Recognition of a WapI family immunity protein by a helical minibinder

A surface that places exposed aromatic rings beside clustered carboxylates poses a double problem. The rings offer nonpolar contact, while the charged groups give up their surrounding water only at a cost, which a binder must repay with well-placed polar partners. The site considered here, on a WapI family immunity protein from Veillonella, combines both kinds of chemistry across its strands and loops. Every structure and outcome below is a computational prediction, and none is a measurement.

Target sequence: MGVVEINLLGEYDRWYEYDVYIRGGSFAGKASFSITFDEYEVLLNTLEKMYKSLCGEAIISDSDTDDFVHITMLKYGHIKIESQLGRSWKDNWVKLSFESDQGLLRSIIQQFKSFSNNNTVN

Starting binder, 65 residues: NLSSLSSEEKYVLRVIIKDIFDEEIEKLEAELAATTDPEEAAEIQAEIQALRLTSFLLRRKIKAQ

This is the structural model for those sequences.
Amino acid sequence: MGVVEINLLGEYDRWYEYDVYIRGGSFAGKASFSITFDEYEVLLNTLEKMYKSLCGEAIISDSDTDDFVHITMLKYGHIKIESQLGRSWKDNWVKLSFESDQGLLRSIIQQFKSFSNNNTVN
Amino acid sequence: NLSSLSSEEKYVLRVIIKDIFDEEIEKLEAELAATTDPEEAAEIQAEIQALRLTSFLLRRKIKAQ
């Protein structure tokens, strides 16, 4: 079962810094990413369009490294996750790939949306 | 002089800064996980956040050049 967890670490003058944790089977990795507010808005719009249209792709890029999470829509609402976490800057780094479905895509969208939300929602 | 660096050189410098700061943060996160005193935990968390902010500001300054 594939897992993608995205956790806000901080918000700094038009930037977000966040952790990306990804598990594919028995292997997992975690790395920090940063993104400008403008890039964040473009990313969310892209992900939303993928979810609604059931086609397309999105790349979650780190602003300062070559790390990424690449999400591709496949047939029947399945998705492909391909990721690189820590390659250019960690002693131990991972490249993880797995297939999932649009339910995970919706979860990823909601996790990113929470960066700007009031955290009092029940 | 930061303004004389190429885009590629600026990228490498940002990666080095991120590596150095994140390595120290990881050490502090390990200390935090082992700490049971709430006051010591709060001090370690504050140091982690200061390092994150410093790393971010340095990398932003380089990228803006």

The target's strands present Leu9, Tyr12, Trp15, Glu17, Ser32 and Ser34. Its loops supply an acidic stretch from Asp62 to Asp66, along with Ser88, Trp89 and Lys90. The binder approaches with two helices. Each design is made from the best one so far, called the reference, and is compared with it. Substitutions always refer to the binder.

Design 1. F56W and R60H alter the second helix, where Phe56 rests against the target's Tyr12 and Trp15, and Arg60 forms a salt bridge with its Asp13. Predicted binding is essentially unchanged, and the starting design remains the reference. Trp56 keeps only the contact with Trp15, and His60 finds no lasting partner. Meanwhile the binder's Arg52 and Leu53 reach the target's Glu17 and Trp15, respectively, which may offset the losses.

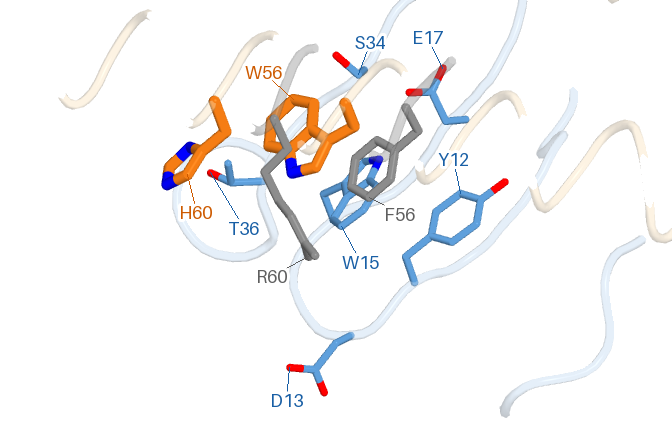
F56W and R60H near the target's Tyr12, Asp13 and Trp15, with old side chains in gray, new ones in orange and target residues in blue. Only one of the repeated predictions is pictured each time, with dashes for its possible hydrogen bonds; only those that persist from model to model count as bonds in the text.

Design 2. D22E lengthens an acidic side chain on the first helix, where Asp22 hydrogen-bonds to the target's Ser32 and lies against its Trp89. The design comes out far ahead in the prediction and becomes the reference. Glu22 stays against Trp89 but lacks the hydrogen bond, so the contacts do not explain the gain. Aspartate is poorly suited to the middle of a helix, and its removal may be what matters.

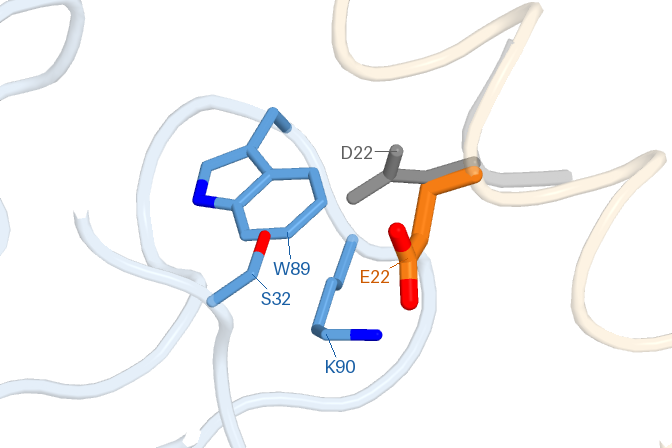
D22E with the target's Ser32, Trp89 and Lys90.

Design 3. D19L puts a hydrocarbon side chain in place of Asp19, a first-helix residue that also adjoins the target's Trp89. The substitution is predicted to weaken binding and is dropped. Leu19 still meets the ring, and the binder's Glu22 gains a salt bridge to the target's Lys90, but the binder's Tyr11 loses its hydrogen bond to the backbone of the target's Asp66. A small shift of the helix may be responsible.

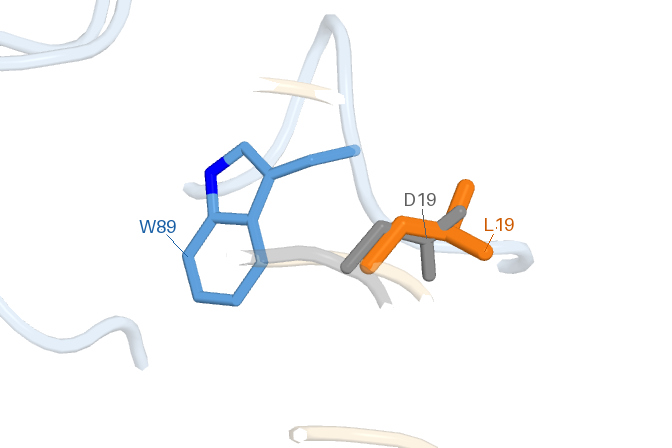
D19L beside the target's Trp89.

Design 4. K63E reverses a charge near the end of the second helix, where Lys63 donates a hydrogen bond to the backbone of the target's Ser63. Computed binding goes up, and this design becomes the reference. Glu63 gives up that bond and only grazes the target's Trp15, so no new contact accounts for the result. Removing the lysine may relieve repulsion from the binder's own Arg59 and Arg60.

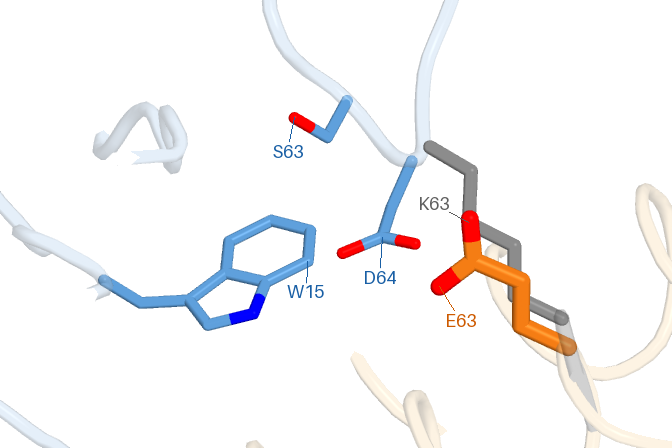
K63E with the target's Trp15, Ser63 and Asp64.

Design 5. L53K introduces a charge on the second helix, where Leu53 leans on the target's Tyr12. The design draws level in the prediction, and the reference stands. Lys53 maintains the contact, probably because its methylene groups can cover a ring much as leucine does. Elsewhere, the binder's Glu22 pairs with the target's Lys90, without evident net benefit.

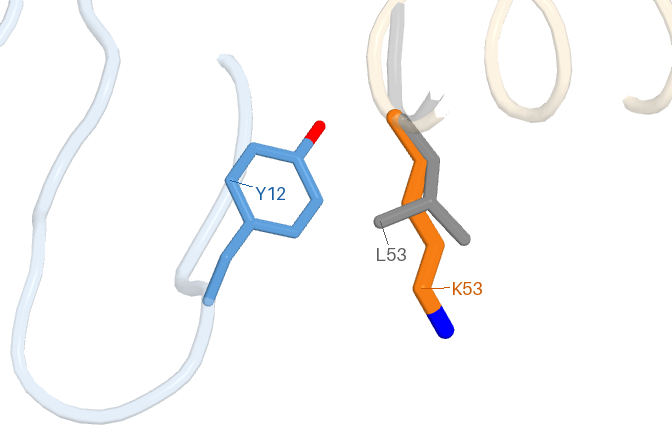
L53K beside the target's Tyr12.

Design 6. Y11H and R14Y change the part of the first helix that faces the target's acidic loop. Tyr11 lies against Thr65 there and hydrogen-bonds to the backbone of Asp66, while Arg14 forms a salt bridge with Asp64. This design is expected to be a much weaker binder and is discarded. It cannot be placed reliably on the target, so its contacts are unknown. Losing a positive charge beside the acidic loop is a plausible cause, but the substitutions cannot be judged separately.

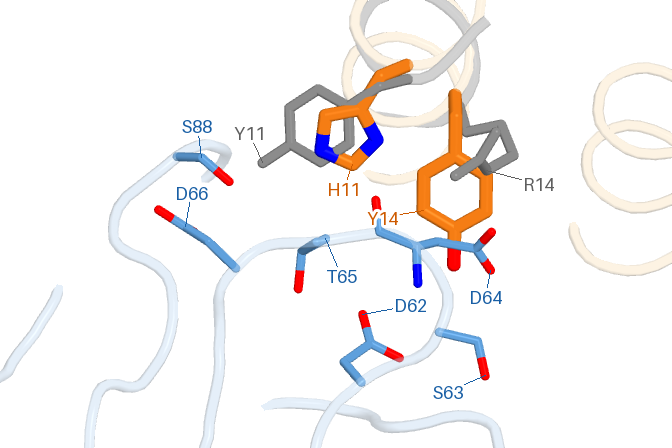
Y11H and R14Y, superimposed on the reference pose, with the target's Asp64, Thr65 and Asp66.

Design 7. D37S falls in the loop between the binder's helices, where Asp37 has no persistent contact with the target. Computed binding holds steady, and the substitution is not retained. Ser37 likewise touches nothing on the target, which probably explains why the lost charge matters so little.

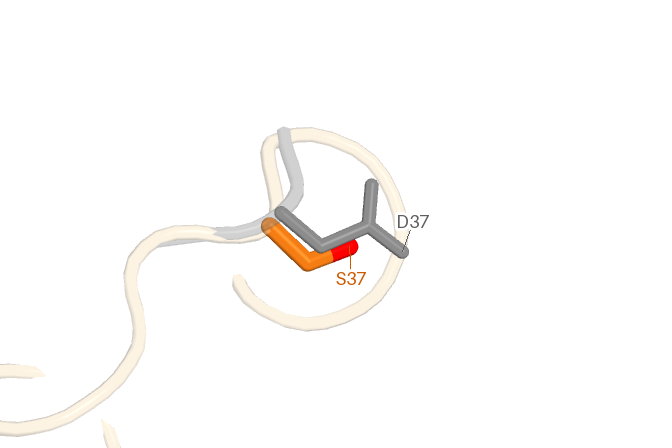
D37S, with no target residue near enough to be drawn.

Design 8. Y11K and V15A act on successive turns of the first helix. Tyr11 contacts the target's Thr65 and the backbone of its Asp66, and Val15 sits against its Thr65, Ser88 and Trp89. The pair is predicted to strengthen binding, and both substitutions enter the reference. Lys11 lies along Asp64 and Thr65, hydrogen-bonds to the Thr65 backbone and forms a salt bridge with Asp66, while Ala15 only brushes the surface. The binder's Arg14, Ile16 and Asp19 gain contacts with the target's Ser63 backbone, Trp89 and Lys90, respectively, as its Lys18 and Glu22 leave Trp89. Better charge pairing and less bulk may together let the helix reseat, but neither substitution can be credited alone.

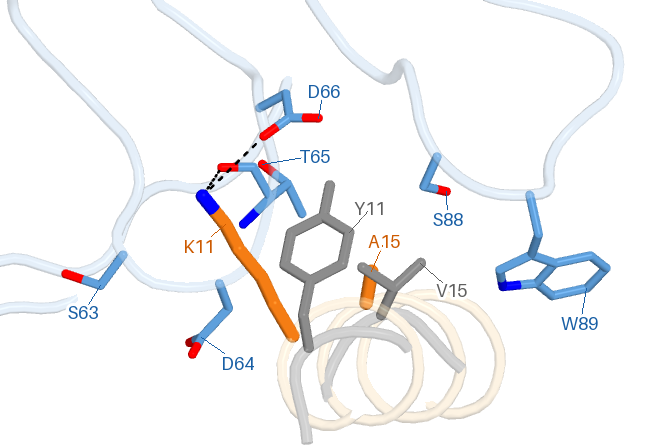
Y11K and V15A with the target's Asp64, Thr65, Asp66, Ser88 and Trp89.

Design 9. R59A truncates Arg59 on the second helix, which forms salt bridges with the target's Glu17 and Asp64 and a hydrogen bond with its Ser34. Computed binding goes down sharply, so the arginine stays. Ala59 retains only a glancing contact with Asp64, and the binder's Phe56 loses touch with Glu17. The likely reason is that a long side chain ending in a guanidinium group can link carboxylates on a strand and a loop, whereas a methyl group leaves them uncompensated.

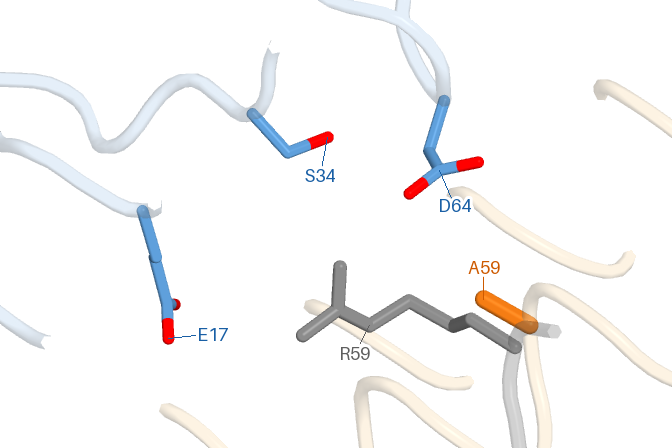
R59A with the target's Glu17, Ser34 and Asp64.

Design 10. I16L exchanges isomers on the first helix, where Ile16 rests on the target's Trp89. The prediction does not distinguish this design from the reference, which is kept. Leu16 meets the same ring, suggesting that the branching of the side chain matters little here.

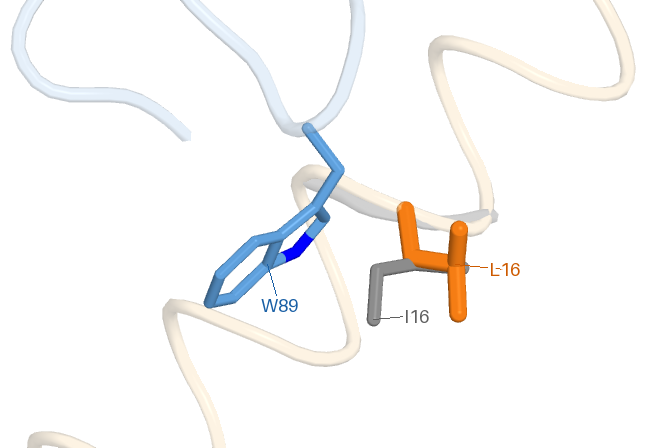
I16L beside the target's Trp89.

Design 11. F56W, this time alone, enlarges the ring of Phe56, which now contacts the target's Tyr12, Trp15 and Glu17. Binding is expected to stay about the same, and phenylalanine is retained. Trp56 has the same partners, so the site appears to have room for the larger ring without rewarding it.

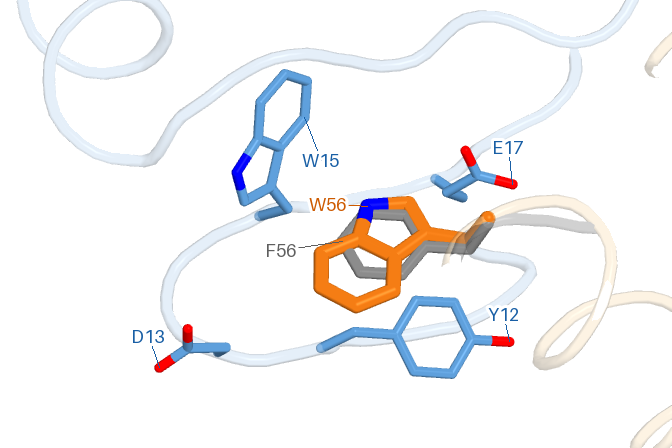
F56W with the target's Tyr12, Trp15 and Glu17.

Design 12. Q49M and L53Y change adjacent turns of the second helix. Gln49 skims the target's Leu9 and Tyr12, and Leu53 lies against that tyrosine. The design comes out neither ahead nor behind in the prediction and is set aside. Met49 only grazes Tyr12, while Tyr53 takes over the leucine's contact. With lysine also accepted at position 53, Tyr12 seems undemanding about what covers it.

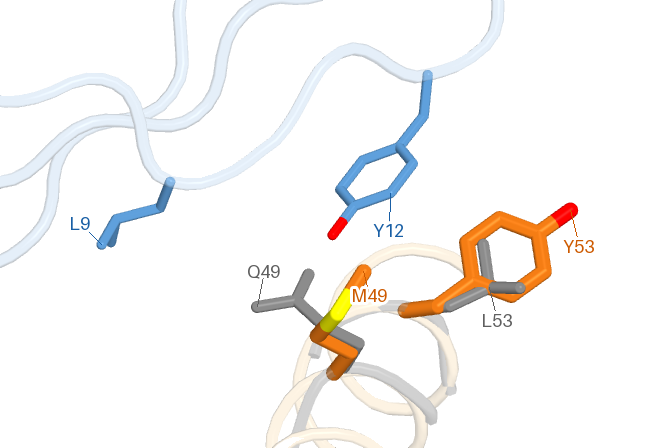
Q49M and L53Y with the target's Leu9 and Tyr12.

Design 13. I16K places a charged side chain where Ile16, on the first helix, meets the target's Trp89. Predicted binding hardly moves, and the reference is unchanged. Lys16 does not engage the target, but the binder's Lys18 and Glu22 return to Trp89. Its Lys11 loses the salt bridge to the target's Asp66, and its Asp19 loses a contact with the target's Lys90. The helix apparently has alternative arrangements of similar merit.

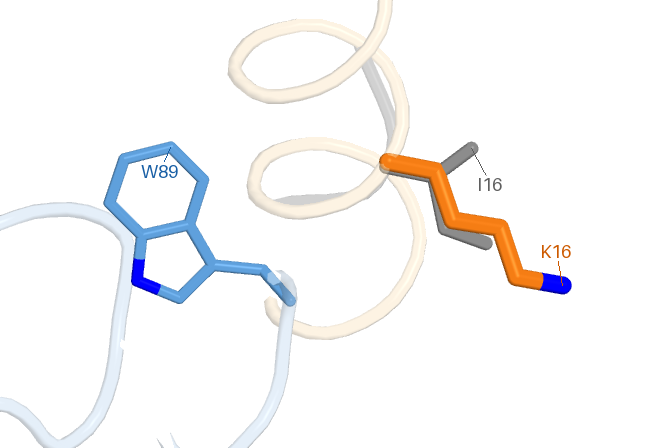
I16K beside the target's Trp89.

Design 14. K18E and F56H alter one residue on each helix. Lys18 forms a salt bridge with the target's Asp62 and hydrogen-bonds to both the side chain and backbone of its Ser32, while Phe56 covers its Tyr12, Trp15 and Glu17. The design comes out far behind in the prediction and is not pursued. No dependable binding arrangement emerges. Glutamate would be expected to repel Asp62, and histidine offers a smaller, more polar ring, so either or both may be responsible.

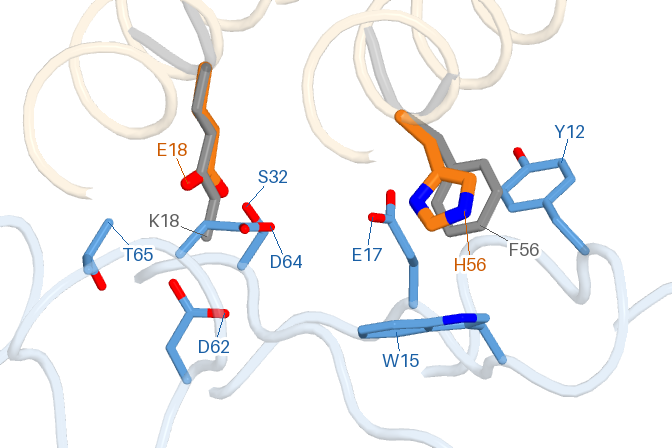
K18E and F56H, superimposed on the reference pose, with the target's Tyr12, Trp15, Glu17, Ser32 and Asp62.

Design 15. K18L and R59V replace basic residues on both helices with aliphatic ones. Lys18 engages the target's Ser32 and Asp62, and Arg59 its Glu17, Ser34 and Asp64. The pair is predicted to weaken binding greatly and is rejected. The binder's position on the target is again uncertain. Neither new side chain can donate a hydrogen bond or balance a carboxylate. Because losing Arg59 alone is already so costly, the share due to Lys18 remains unknown.

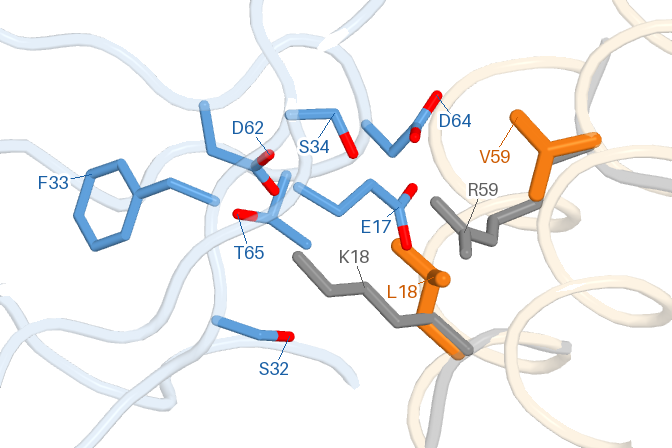
K18L and R59V, superimposed on the reference pose, with the target's Glu17, Ser32, Ser34, Asp62 and Asp64.

Design 16. E22T and E63S replace a glutamate on each helix with a short hydroxyl-bearing residue. In the current reference, Glu22 hydrogen-bonds to the target's Ser32, and Glu63 lightly touches its Trp15. Computed binding stays level, and the glutamates are kept. Neither new residue holds a contact, although the binder's Glu23 gains a salt bridge to the target's Lys90. That may compensate, or the earlier gains at these positions may owe more to removing Asp22 and Lys63 than to adding glutamate.

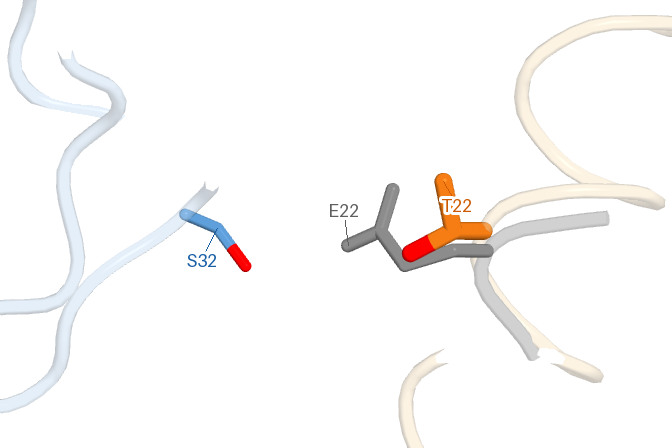
E22T with the target's Ser32.

Design 17. Q49N shortens Gln49, which sits on the second helix just within reach of the target's Leu9 and Tyr12. No appreciable change in binding is predicted, and the substitution is not adopted. Asn49 loses these faint contacts, which probably contribute little.

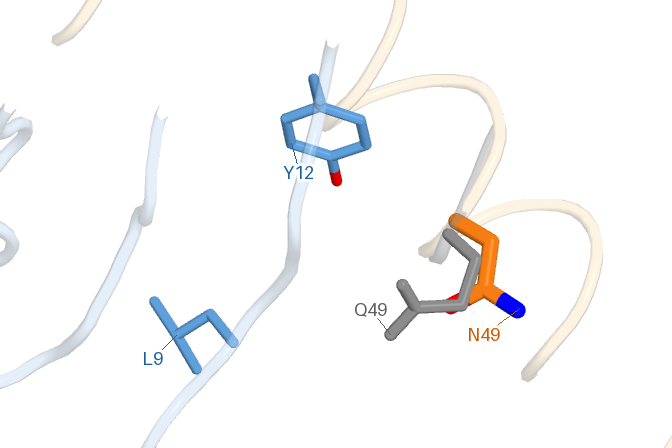
Q49N with the target's Leu9 and Tyr12.

The best design overall is design 8, which carries Y11K, V15A, D22E and K63E. It is expected to be a much stronger binder than the starting design, and its interface is modelled with confidence.

Final binder: NLSSLSSEEKKVLRAIIKDIFEEEIEKLEAELAATTDPEEAAEIQAEIQALRLTSFLLRRKIEAQ

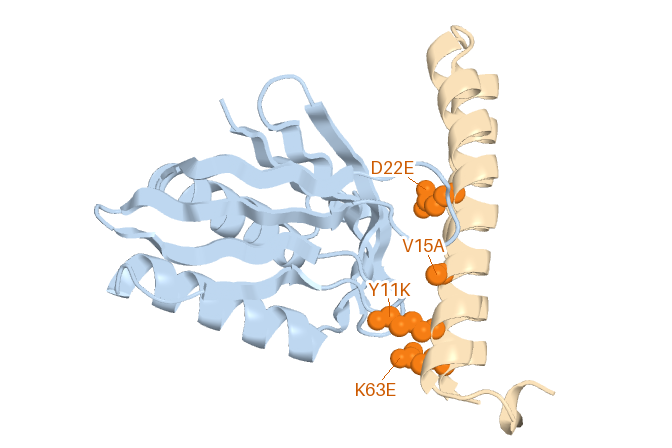
The final complex, with the target in pale blue, the binder in pale orange and side chains that differ from the start as orange spheres.

For this target, the predictions favor long, basic side chains aimed at its carboxylates. The clearest case is the binder's Arg59, which links the target's Glu17, Ser34 and Asp64. The binder's Arg14, facing Asp64, and Lys18, facing Asp62 and Ser32, also appear worth preserving, though each is only ever changed together with another residue. Lysine at position 11 is favored beside the acidic loop when combined with a small alanine at 15.

The target's aromatic patch around Tyr12 and Trp15 accepts phenylalanine or tryptophan at binder position 56, and leucine, lysine or tyrosine at 53. Binder positions 16, 37 and 49 tolerate the changes tried. Aspartate is favored over leucine at 19, and in the final model it engages the target's Ser88 and Lys90. Glutamate is favored over the original residues at 22 and 63, although threonine and serine together do about as well.

Above all, the predictions argue against replacing the basic residues at 14, 18 and 59 with neutral or acidic ones, and they give no reason to add hydrophobic bulk merely because a target ring is nearby.